Minibinder swaps against a DUF1795 domain-containing protein from Bacteroidota

The target is a DUF1795 domain-containing protein from Bacteroidota.

Target sequence: MKHLLIAGLLCSILISWKFDPVELEKKEILEGKVEILLPKHFGIMPEEMLLLKYPSENRPTLVYSDENGTVNIAFNLTASRASQQQLESYKKVFISTFKSSFPTAEWEGNGIKEINGRKVGYLEVVTQAIDTKIYNLLFFTDLDGRLLICTFNCTVENRVEWNEPGKRIFNSLTIK

Starting binder sequence: DFEKKLKKKAKKAIKDFKKQKKKNEKKVKDAKEAGSEDYEILRILLSSGMSYPLNLKLLNEYPV

Backbone model:
């Protein structure tokens, strides 16, 4: 009798855990120029955490994250000029730069993809960090003649939960 | 041409990134040796942020 009740409870817990997807909601950011899905329970990264994570004055324009900074999406509308024609060149230089900076990185993909009526460059790379590995999905396109660069990243332990949501976030990028 | 400009800027960004990487590694090592309560958060935050500062330096500090 007691063993059947315990097994029933464990089964219920496992089923609930397995079917608890990440909730995403549509957001307009960057003065309404960008529409993208973002995790419903993410907040804007607090300044204290932002300064710790990005110690230089060149920080992302906007960062959304979980409470502990283990899953992040960052947006940077840069000073660099960009056009649809230049995305391949940016991609090539980003890949070369990452290979030079992270020689042990594990590459999973790159390309130029049509997303919501616009070409978007992307790369996927797992970088070796201090006692952990980080999955990075970097994606970029032009916004009003400037390069917009977006980064979804998480610790590899979070990929079971976040790999599919990260792809959904990427595929939801819309430039208005 | 445009790609040559990017590659030239990328070389400077890589040098700056390597300096920051060493600083971050030292900061995490010191926290671990001190038994700091912040070790795990520092390790994760500094590690996950390292890939993004490289792109920021290339794009904001050395724009094309």
């Amino acid at each position: 009798m007691k063993h059947l009740l315990i097994a029933g409870l464990l089964c219920s817990i496992l089923i609930s855990w397995k079917f608890d997807p990440v909730e995403l909601e549509k957001k307009e950011i960057l003065e309404g120029k960008v529409e993208i899905l973002l995790p419903k329970h993410f907040g804007i990264m607090p300044e204290e955490m932002l300064l710790l994570k990005y110690p230089s004055e060149n920080r992302p324009t906007l960062v959304y994250s979980d409470e502990n900074g283990t899953v992040n999406i960052a947006f940077n509308l840069t000073a660099s000029r960009a056009s649809q024609q230049q995305l391949e060149s940016y991609k090539k230089v980003f890949i070369s730069t990452f290979k030079s900076s992270f020689p042990t990185a594990e590459w999973e993909g790159n390309g130029i993809k049509e997303i919501n009526g616009r070409k978007v460059g992307y790369l996927e790379v797992v970088t070796q960090a201090i006692d952990t590995k980080i999955y990075n999905l970097l994606f970029f396109t032009d916004l009003d003649g400037r390069l917009l660069i977006c980064t979804f990243n998480c610790t590899v332990e979070n990929r079971v939960e976040w790999n599919e949501p990260g792809k959904r976030i990427f595929n939801s990028l819309t430039i208005k | 041409d445009f790609e040559k400009k990017l590659k030239k800027k990328a070389k400077k960004a890589i040098k700056d990134f390597k300096k920051q990487k060493k600083k971050n590694e030292k900061k995490v090592k010191d926290a671990k040796e001190a038994g700091s309560e912040d070790y795990e958060i520092l390790r994760i935050l500094l590690s996950s942020g390292m890939s993004y500062p490289l792109n920021l330096k290339l794009l904001n500090e050395y724009p094309v």

Every structure and every binding effect described here is computed, not measured.

Is binding to the target worse or better when the starting design, which serves as the first template, takes Ile14→Val/Ser51→Val/Leu58→Tyr/Asn60→Ser?

Prediction: Much worse. In the template, Ile14 on the binder's first helix rests against the target's Thr97. The other three sit on the second helix: Ser51 hydrogen-bonds to the target's Asn136 and packs against Phe98 and Phe102, Leu58 packs on Phe94, and Asn60 hydrogen-bonds to Asn76. With all four swapped, the model finds no placement it trusts, so the new contacts can't be read and no single swap can be blamed. The template stays.

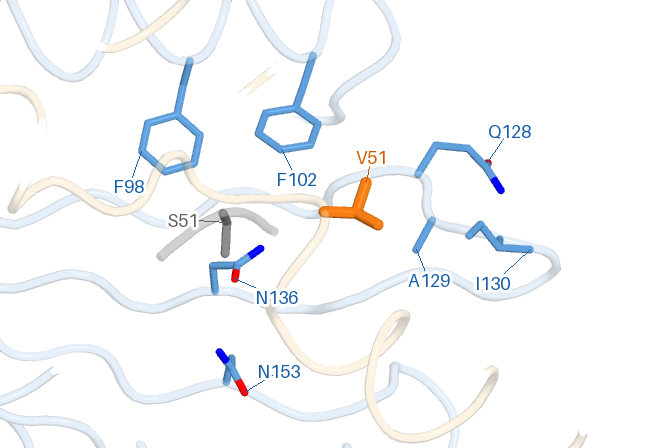
Ser51→Val laid onto the earlier pose, with the old side chain gray, the new one orange and target residues, including Phe98, Phe102 and Asn136, blue. Dashes in these pictures mark polar contacts in a single prediction; some don't hold up in repeat predictions, and the text doesn't count them.

Please excuse the basic question, but what does Ser51→Ile/Leu59→Val do to affinity for the target?

Prediction: It reduces it, by a large margin. Both residues are on the second helix. Ser51 has the contacts just described. Leu59 fills a greasy patch formed by the target's Thr78, Tyr90, Phe94, Leu147 and Ile149, while its backbone hydrogen-bonds to Ser80. The modelled complex is again too uncertain to show what replaces these contacts, and the pair can't be separated. The template is unchanged.

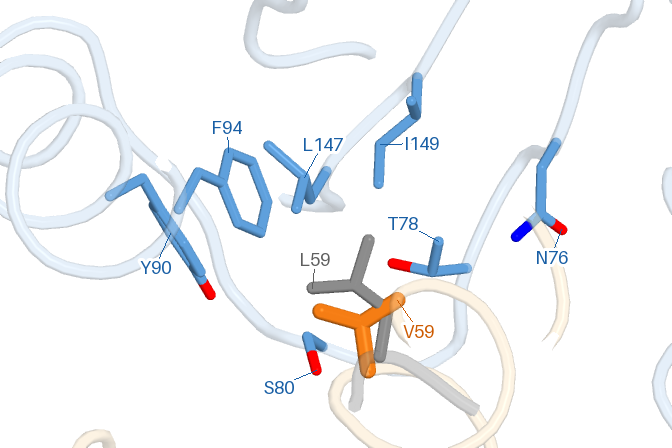
Leu59→Val near the target's Thr78, Ser80, Tyr90, Phe94, Leu147 and Ile149.

Is Leu45→Met/Ser47→Tyr a neutral change as far as binding goes?

Prediction: No, it's detrimental. Both positions are on the second helix. Met45 still packs on the target's Met49, Leu52 and Lys53, losing only Gly69. Ser47 touches Ala129 and its side chain hydrogen-bonds to the backbone of Ile130; Tyr47 gives up that bond and spreads over Ala129, Thr132 and Ile134. Nearby, the binder's Arg43 gains a salt bridge with Asp131 but loses its packing on Ile130 and its bond to the backbone of Asp131. Tyrosine's extra bulk may be disturbing this corner. The template is kept.

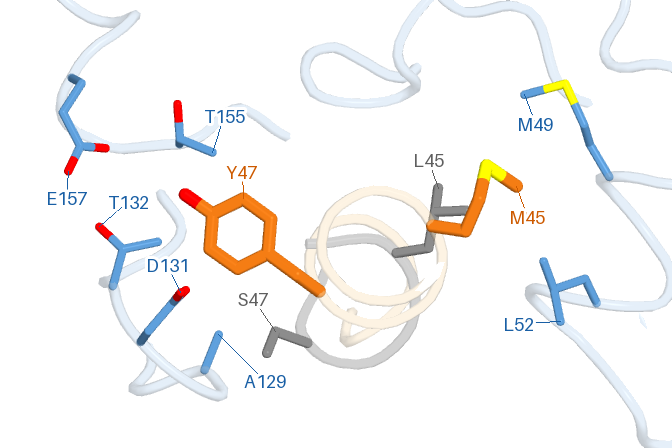
Ser47→Tyr and Leu45→Met beside target residues including Met49, Leu52, Ala129, Asp131 and Thr132.

Does Phe2→Thr/Glu25→Arg/Tyr39→Ser/Glu61→Gln hurt the binder's binding?

Prediction: Yes, it hurts binding badly. On the first helix, Phe2 packs on the target's Gln86, Ser89 and Tyr90, and Glu25 lies against Ile130. On the second helix, Tyr39 hydrogen-bonds to Asp131. Glu61, in the closing loop, only grazes Asn58. The variant's pose can't be relied on. Threonine is far smaller than phenylalanine and has no aromatic ring, which may contribute, but four swaps arrive together and none is isolated. The template holds.

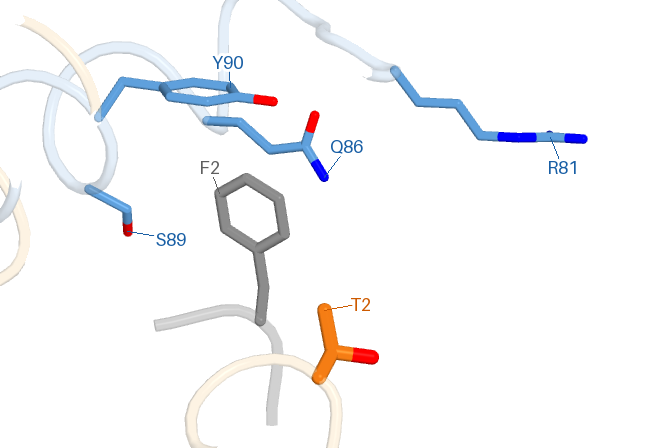
Phe2→Thr laid onto the earlier pose, near the target's Arg81, Gln86, Ser89 and Tyr90.

Is binding to the target worse or better with Leu59→Ala/Glu61→Leu?

Prediction: Worse. Here the pose is readable. On the second helix, Leu59 covers Thr78, Tyr90, Phe94, Leu147 and Ile149 of the target; Ala59 keeps only Thr78, and the backbone bond to Ser80 disappears. In the loop, Leu61 has no lasting contact in place of Glu61's faint one with Asn58. The binder's Leu56, Pro63 and Val64 also each lose a contact. A likely reason is that alanine is too small to fill the patch, though the loop swap comes along with it. The template remains.

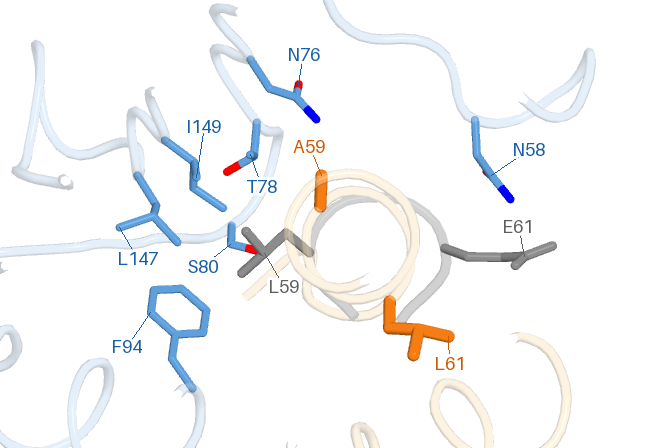
Leu59→Ala and Glu61→Leu near target residues including Asn58, Thr78, Ser80, Phe94 and Leu147.

Please excuse the basic question, but what does Phe2→His/Gly49→Glu do to affinity for the target?

Prediction: It reduces it sharply. Phe2, on the first helix, packs on the target's Gln86, Ser89 and Tyr90. Gly49, on the second, lies close to Lys53 and Tyr54 with hardly any contact. The model offers no dependable pose for the variant. Histidine is more polar than phenylalanine and may suit its site less well, but the effect of Glu49 can't be separated from it. The same template goes forward.

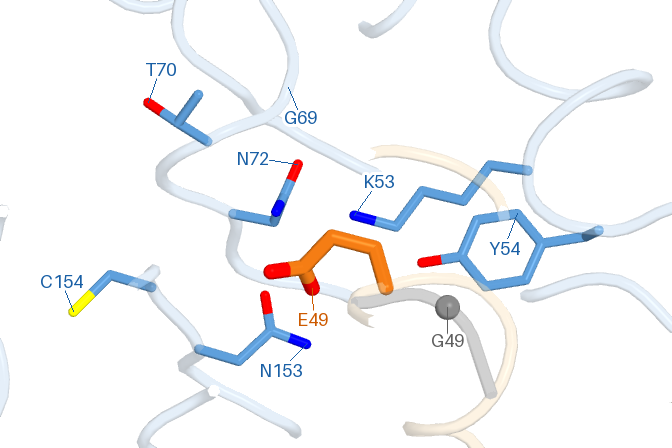
Gly49→Glu laid onto the earlier pose, near target residues including Lys53, Tyr54, Gly69 and Thr70.

Is Lys32→Tyr a neutral change as far as binding goes?

Prediction: No, it's detrimental. Lys32, on the first helix, makes only slight contact with the target's Asp131, and Tyr32 makes none that lasts. Around it, the binder's Arg43 gains a salt bridge with Asp131 but loses its packing on Ile130 and its bond to the backbone of Asp131, and Leu59 lets go of Leu147. One plausible reason is charge: lysine is positive and suits a nearby aspartate, whereas tyrosine is neutral. This swap is tested alone, so the loss is its own. The template stays put.

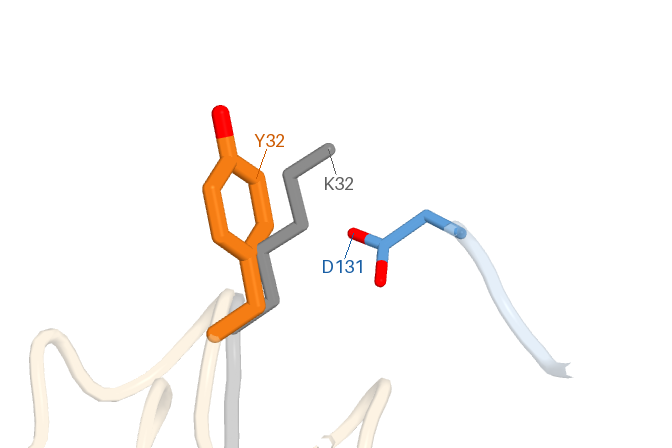
Lys32→Tyr near the target's Asp131.

Does Ser47→Tyr, this time alone, hurt the binder's binding?

Prediction: Yes, it hurts binding, and heavily. The template's Ser47, on the second helix, packs on the target's Ala129 and hydrogen-bonds through its side chain to the backbone of Ile130. With Tyr47 the pose is no longer trustworthy, so its new contacts stay unknown. The size of the side chain is again the simplest suspect. No partner swap shares the blame here. The template is not replaced.

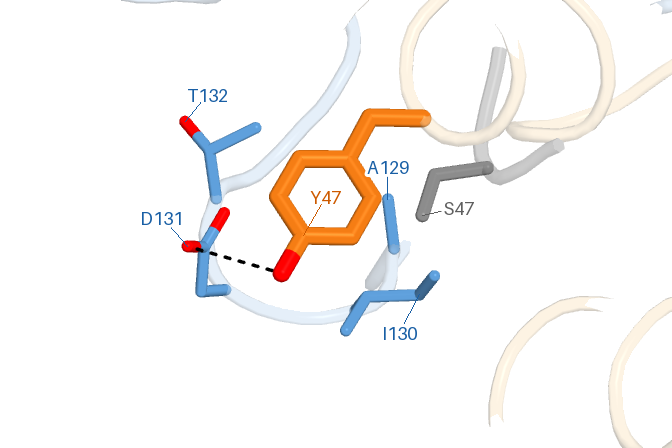
Ser47→Tyr near the target's Ala129, Ile130, Asp131 and Thr132.

Is binding to the target worse or better with Glu3→Ile/Tyr52→Gln/Glu61→Asp/Val64→Phe?

Prediction: Much worse. Glu3, on the first helix, hydrogen-bonds to the target's Ser89 and forms a salt bridge with Lys92. Tyr52, on the second helix, packs on Tyr54, Pro60, Ala74 and Thr151. In the loop, Glu61 skims Asn58, while Val64 packs on Tyr90 and pairs through its backbone with Ser80 and Arg81. No reliable pose emerges for the variant. Isoleucine can't replace glutamate's charge opposite Lys92, which may matter, but the four effects are tangled. The template survives.

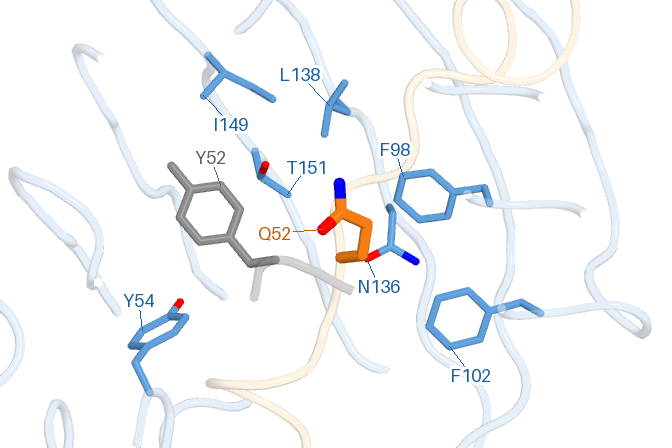
Tyr52→Gln laid onto the earlier pose, near target residues including Tyr54, Phe98, Asn136 and Thr151.

Please excuse the basic question, but what does Gly49→Ala/Met50→Asp/Tyr52→Val/Leu59→Val do to affinity for the target?

Prediction: It raises it. All four positions are on the second helix. Ala49 now packs on the target's Lys53 and Tyr54, and Asp50 on Phe102, where the old residues scarcely make contact. Val52 keeps Tyr54, Pro60 and Thr151 but loses Ala74. Val59 keeps Thr78, Phe94, Leu147 and the backbone bond to Ser80, losing Tyr90 and Ile149. The binder's Lys32 gains a salt bridge with Asp131, while Ser47 loses its bond to the backbone of Ile130. Alanine favors a helix more than glycine does, which may help, but the four share the credit. This variant becomes the template.

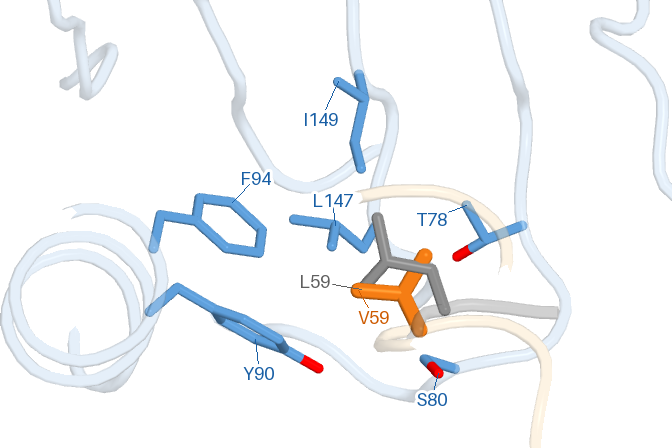
Leu59→Val near the target's Thr78, Ser80, Tyr90, Phe94, Leu147 and Ile149.

Is Leu45→Thr/Leu56→Thr/Asn60→Ser/Val64→Gln a neutral change as far as binding goes?

Prediction: No, it's detrimental. On the second helix, Leu45 packs on the target's Met49, and Thr45 shifts to Lys53. Leu56 packs on Asn58, Arg59, Pro60 and Asn76 and bonds to Asn58 through its backbone; Thr56 keeps only light touches. Ser60 loses Asn60's hydrogen bond to Asn58, and in the loop Gln64 loses a slight contact with Arg81. A regained salt bridge between the binder's Glu3 and Lys92 doesn't make up for this. Threonine is smaller and more polar than leucine, a likely factor, though the swaps are not separated. The new template stands.

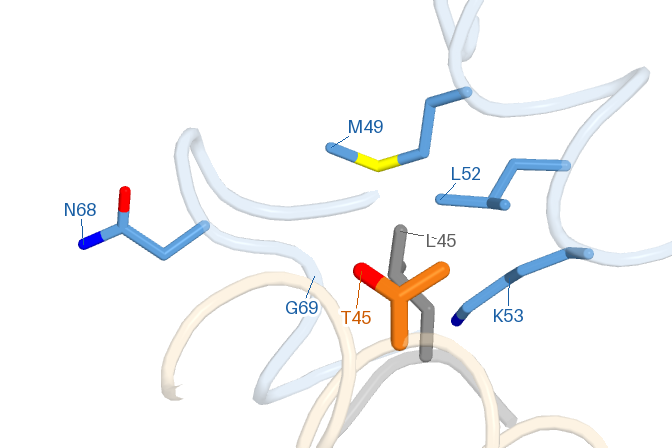
Leu45→Thr near the target's Met49, Leu52, Lys53, Asn68 and Gly69.

Does Ser51→Ile/Asn55→Ser hurt the binder's binding?

Prediction: No, it helps. Both are on the second helix. Ser51 packs on the target's Phe98 and hydrogen-bonds to Asn136; Ile51 trades that bond for packing on both residues. Asn55 packs on Leu138, whereas Ser55 packs on Phe98. The binder's Arg43 gains a bond to the backbone of Ile130, Leu54 reaches Phe102 and Leu58 reaches Val93, while Lys32 loses its salt bridge with Asp131. Isoleucine's greasy side chain plausibly suits the phenylalanine, but the pair shares the credit. This variant is the template from here.

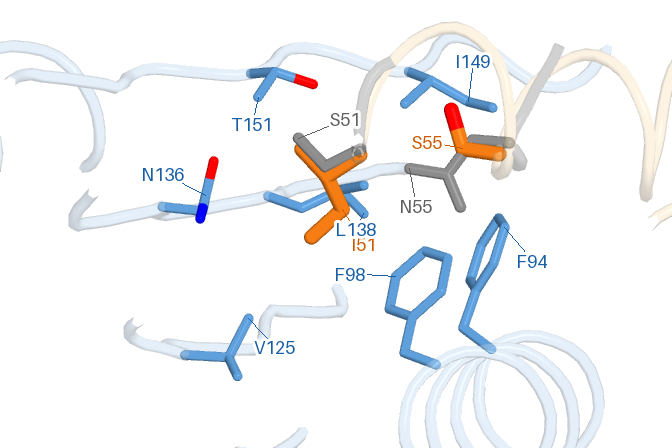
Ser51→Ile and Asn55→Ser near target residues including Phe94, Phe98, Asn136 and Leu138.

Is binding to the target worse or better with Ser55→Thr/Leu56→Lys?

Prediction: Much worse. On the second helix, Ser55 packs on the target's Phe98, and Leu56 packs on Asn58, Arg59, Pro60 and Asn76 with a backbone bond to Asn58. The variant's placement is too doubtful to read. Lysine brings a positive charge to a spot where leucine packs beside Arg59, also positive, which may be unfavorable; the share due to Thr55 is unknown. The template carries on.

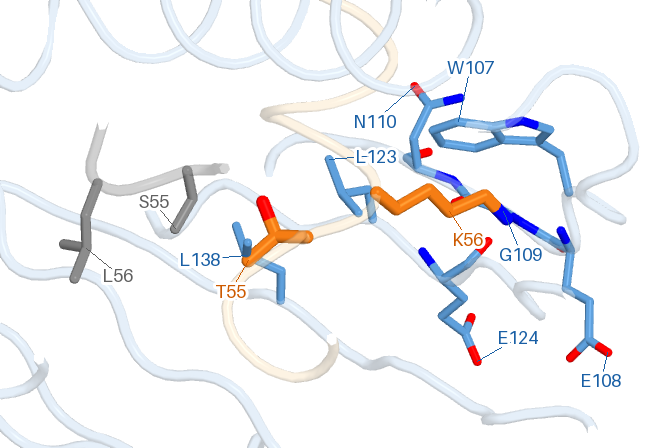
Leu56→Lys and Ser55→Thr laid onto the earlier pose, near target residues including Trp107, Glu108, Glu124 and Leu138.

Please excuse the basic question, but what does Asp38→Asn/Ser47→Asn/Val52→Tyr/Val59→Leu do to affinity for the target?

Prediction: It reduces it greatly. All four are on the second helix, and the binder settles in a different pose. Asp38 has no steady contact before; Asn38 just meets the target's Val93. Position 47 moves from Ile134 to Tyr54. Val52's packing on Tyr54, Pro60 and Thr151 gives way to a slight touch on the target's Leu52, and Leu59 ends up on that same leucine, away from its usual patch. The contacts don't show which swap drives the shift. The template is retained.

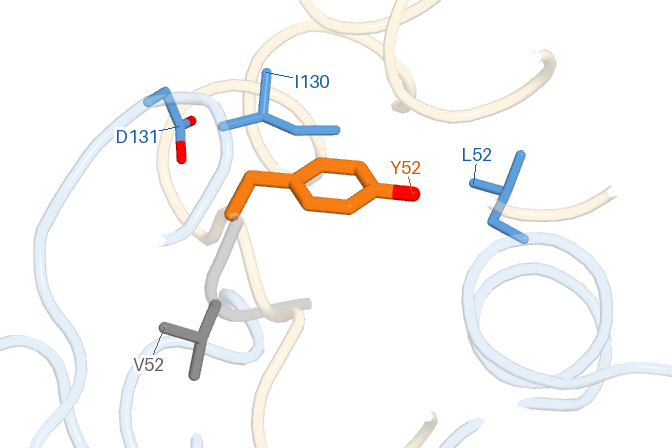
Val52→Tyr, with the old binder laid onto the new pose, near the target's Leu52, Ile130 and Asp131.

Is Phe2→Gln/Leu6→Val/Leu58→Met/Val59→Leu a neutral change as far as binding goes?

Prediction: No, it's strongly detrimental. On the first helix, Phe2 packs on the target's Gln86, Ser89 and Tyr90, and Leu6 on Tyr90 and Val93. On the second, Leu58 packs on Val93 and Phe94, and Val59 on Thr78, Tyr90, Phe94 and Leu147. The variant gives no pose worth interpreting. Glutamine puts a polar chain where an aromatic ring packs, a possible cause among four. The template still leads.

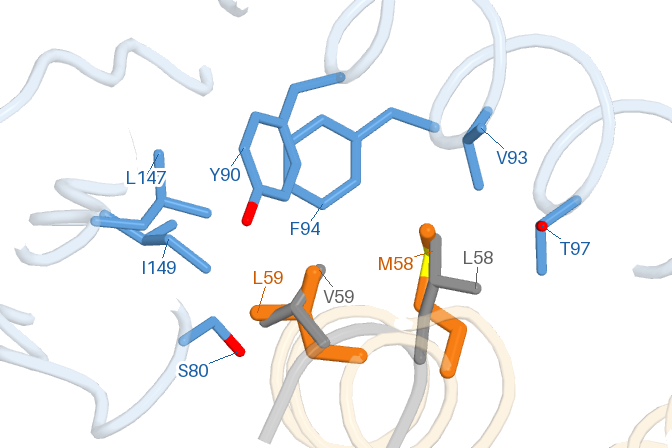
Val59→Leu and Leu58→Met near target residues including Ser80, Tyr90, Val93, Phe94 and Leu147.

Does Glu3→Pro/Glu61→Asp hurt the binder's binding?

Prediction: Yes, it hurts binding severely. Glu3, on the first helix, packs on and hydrogen-bonds to the target's Ser89, and Pro3 has no steady contact at all. In the loop, Asp61 gains a hydrogen bond to Asn58 in place of Glu61's weak brush with Ala79 and Ser80. The binder's Leu54 also drops Phe102. Proline's side chain has no polar group to replace glutamate's, a likely part of the loss, though the swaps come as a pair. The template is kept.

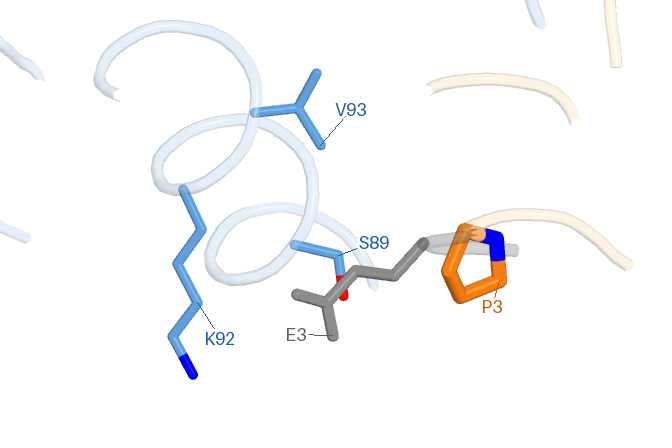
Glu3→Pro near the target's Ser89, Lys92 and Val93.

Is binding to the target worse or better with Ser47→Tyr, now alone on the current template?

Prediction: Worse. On the second helix, Ser47 packs on the target's Ile134, while Tyr47 only lightly meets Ala129 and Ile134. The binder's Arg43 loses its packing on Ile130 and its bonds to the backbones of Ile130 and Asp131, keeping a new salt bridge with Asp131 instead. Ile51 gains Leu138 and Asn60 gains a bond to Asn76, without rescuing the result. As before, tyrosine's bulk is the likely problem. The template does not change.

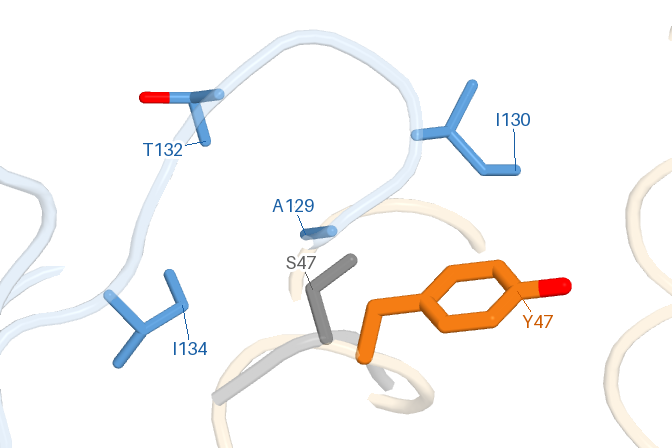
Ser47→Tyr near the target's Ala129, Ile130, Thr132 and Ile134.

Please excuse the basic question, but what does Asp38→Leu do to affinity for the target?

Prediction: It reduces it by a wide margin. Position 38, on the second helix, has no steady target contact before or after. Elsewhere, the binder's Arg43 loses its bond to the backbone of Asp131, Ser47 loses Ile134 and Leu54 loses Phe102. These contacts don't explain why a residue that never meets the target matters so much. The template remains in place.

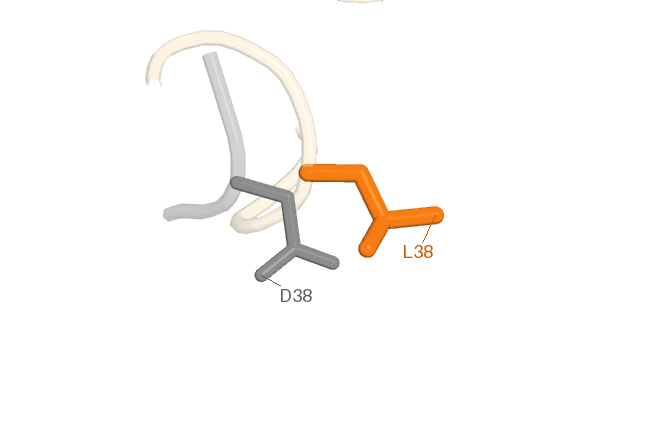
Asp38→Leu, with no target residue close enough to be drawn.

Is Pro53→Gln a neutral change as far as binding goes?

Prediction: No, it's beneficial, and by a large step. On the second helix, both Pro53 and Gln53 pack on the target's Tyr54. The differences lie elsewhere: Asn60 gains a hydrogen bond to Asn76, Glu61 one to Asn58, and Val64 a backbone bond to Ser80. In exchange, Val52 loses Pro60, Leu54 loses Phe102 and Ser55 loses Phe98. Proline fits poorly inside a helix and glutamine fits well, so a better-formed helix is a reasonable inference. The swap stands alone, so the gain is its own, and this variant becomes the template.

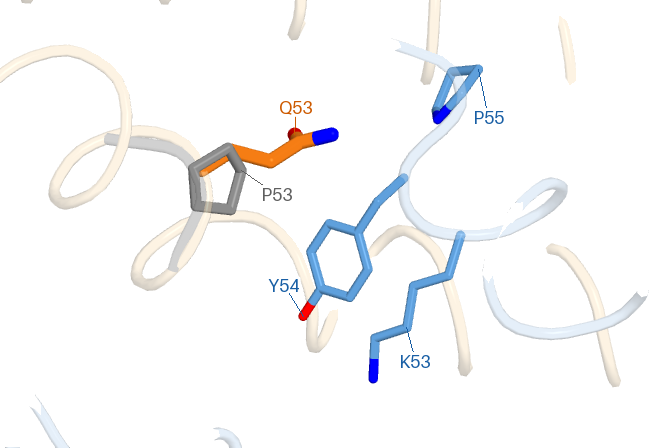
Pro53→Gln near the target's Lys53, Tyr54 and Pro55.

This last template is the best design overall, predicted to bind far better than the start. It carries Gly49→Ala/Met50→Asp/Ser51→Ile/Tyr52→Val/Pro53→Gln/Asn55→Ser/Leu59→Val.

Final binder sequence: DFEKKLKKKAKKAIKDFKKQKKKNEKKVKDAKEAGSEDYEILRILLSSADIVQLSLKLVNEYPV

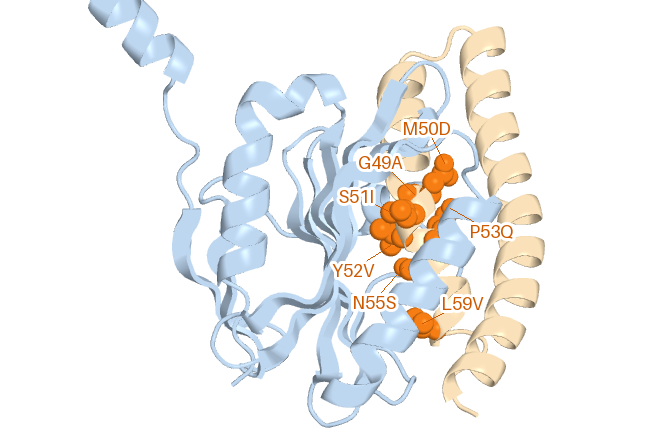
The whole final complex, with the target pale blue, the binder pale orange and the side chains that differ from the start shown as orange spheres.

What does this target want from a binder? On the first helix, the predictions favor an aromatic Phe2 against Gln86, Ser89 and Tyr90, and an acidic Glu3 near Ser89 and Lys92. Every replacement tried at either position does much worse, though always in company. Lys32 is better kept than changed to tyrosine.

On the second helix, position 47 calls for a small side chain: tyrosine loses on two templates when tested alone. Leu45 and Leu56 look best left large and greasy, with the doubt that comes from grouped swaps. Position 59 needs a greasy residue bigger than alanine. Valine appears in both a losing and a winning group, so its edge over leucine depends on the surroundings or remains unproven. The same caution covers Ile51. Val52 belongs to a winning group, while glutamine and tyrosine there appear only in losing ones. Arg43, never swapped, holds the backbones of Ile130 and Asp131 in the final model.

The clearest gain is glutamine for proline at position 53, so the predictions advise against proline within this helix. They also favor keeping Asp38, for reasons the contacts don't reveal. In the closing loop, Glu61 bonds to Asn58 and Val64 pairs through its backbone with Ser80 and Arg81; swaps at both appear only in losing groups.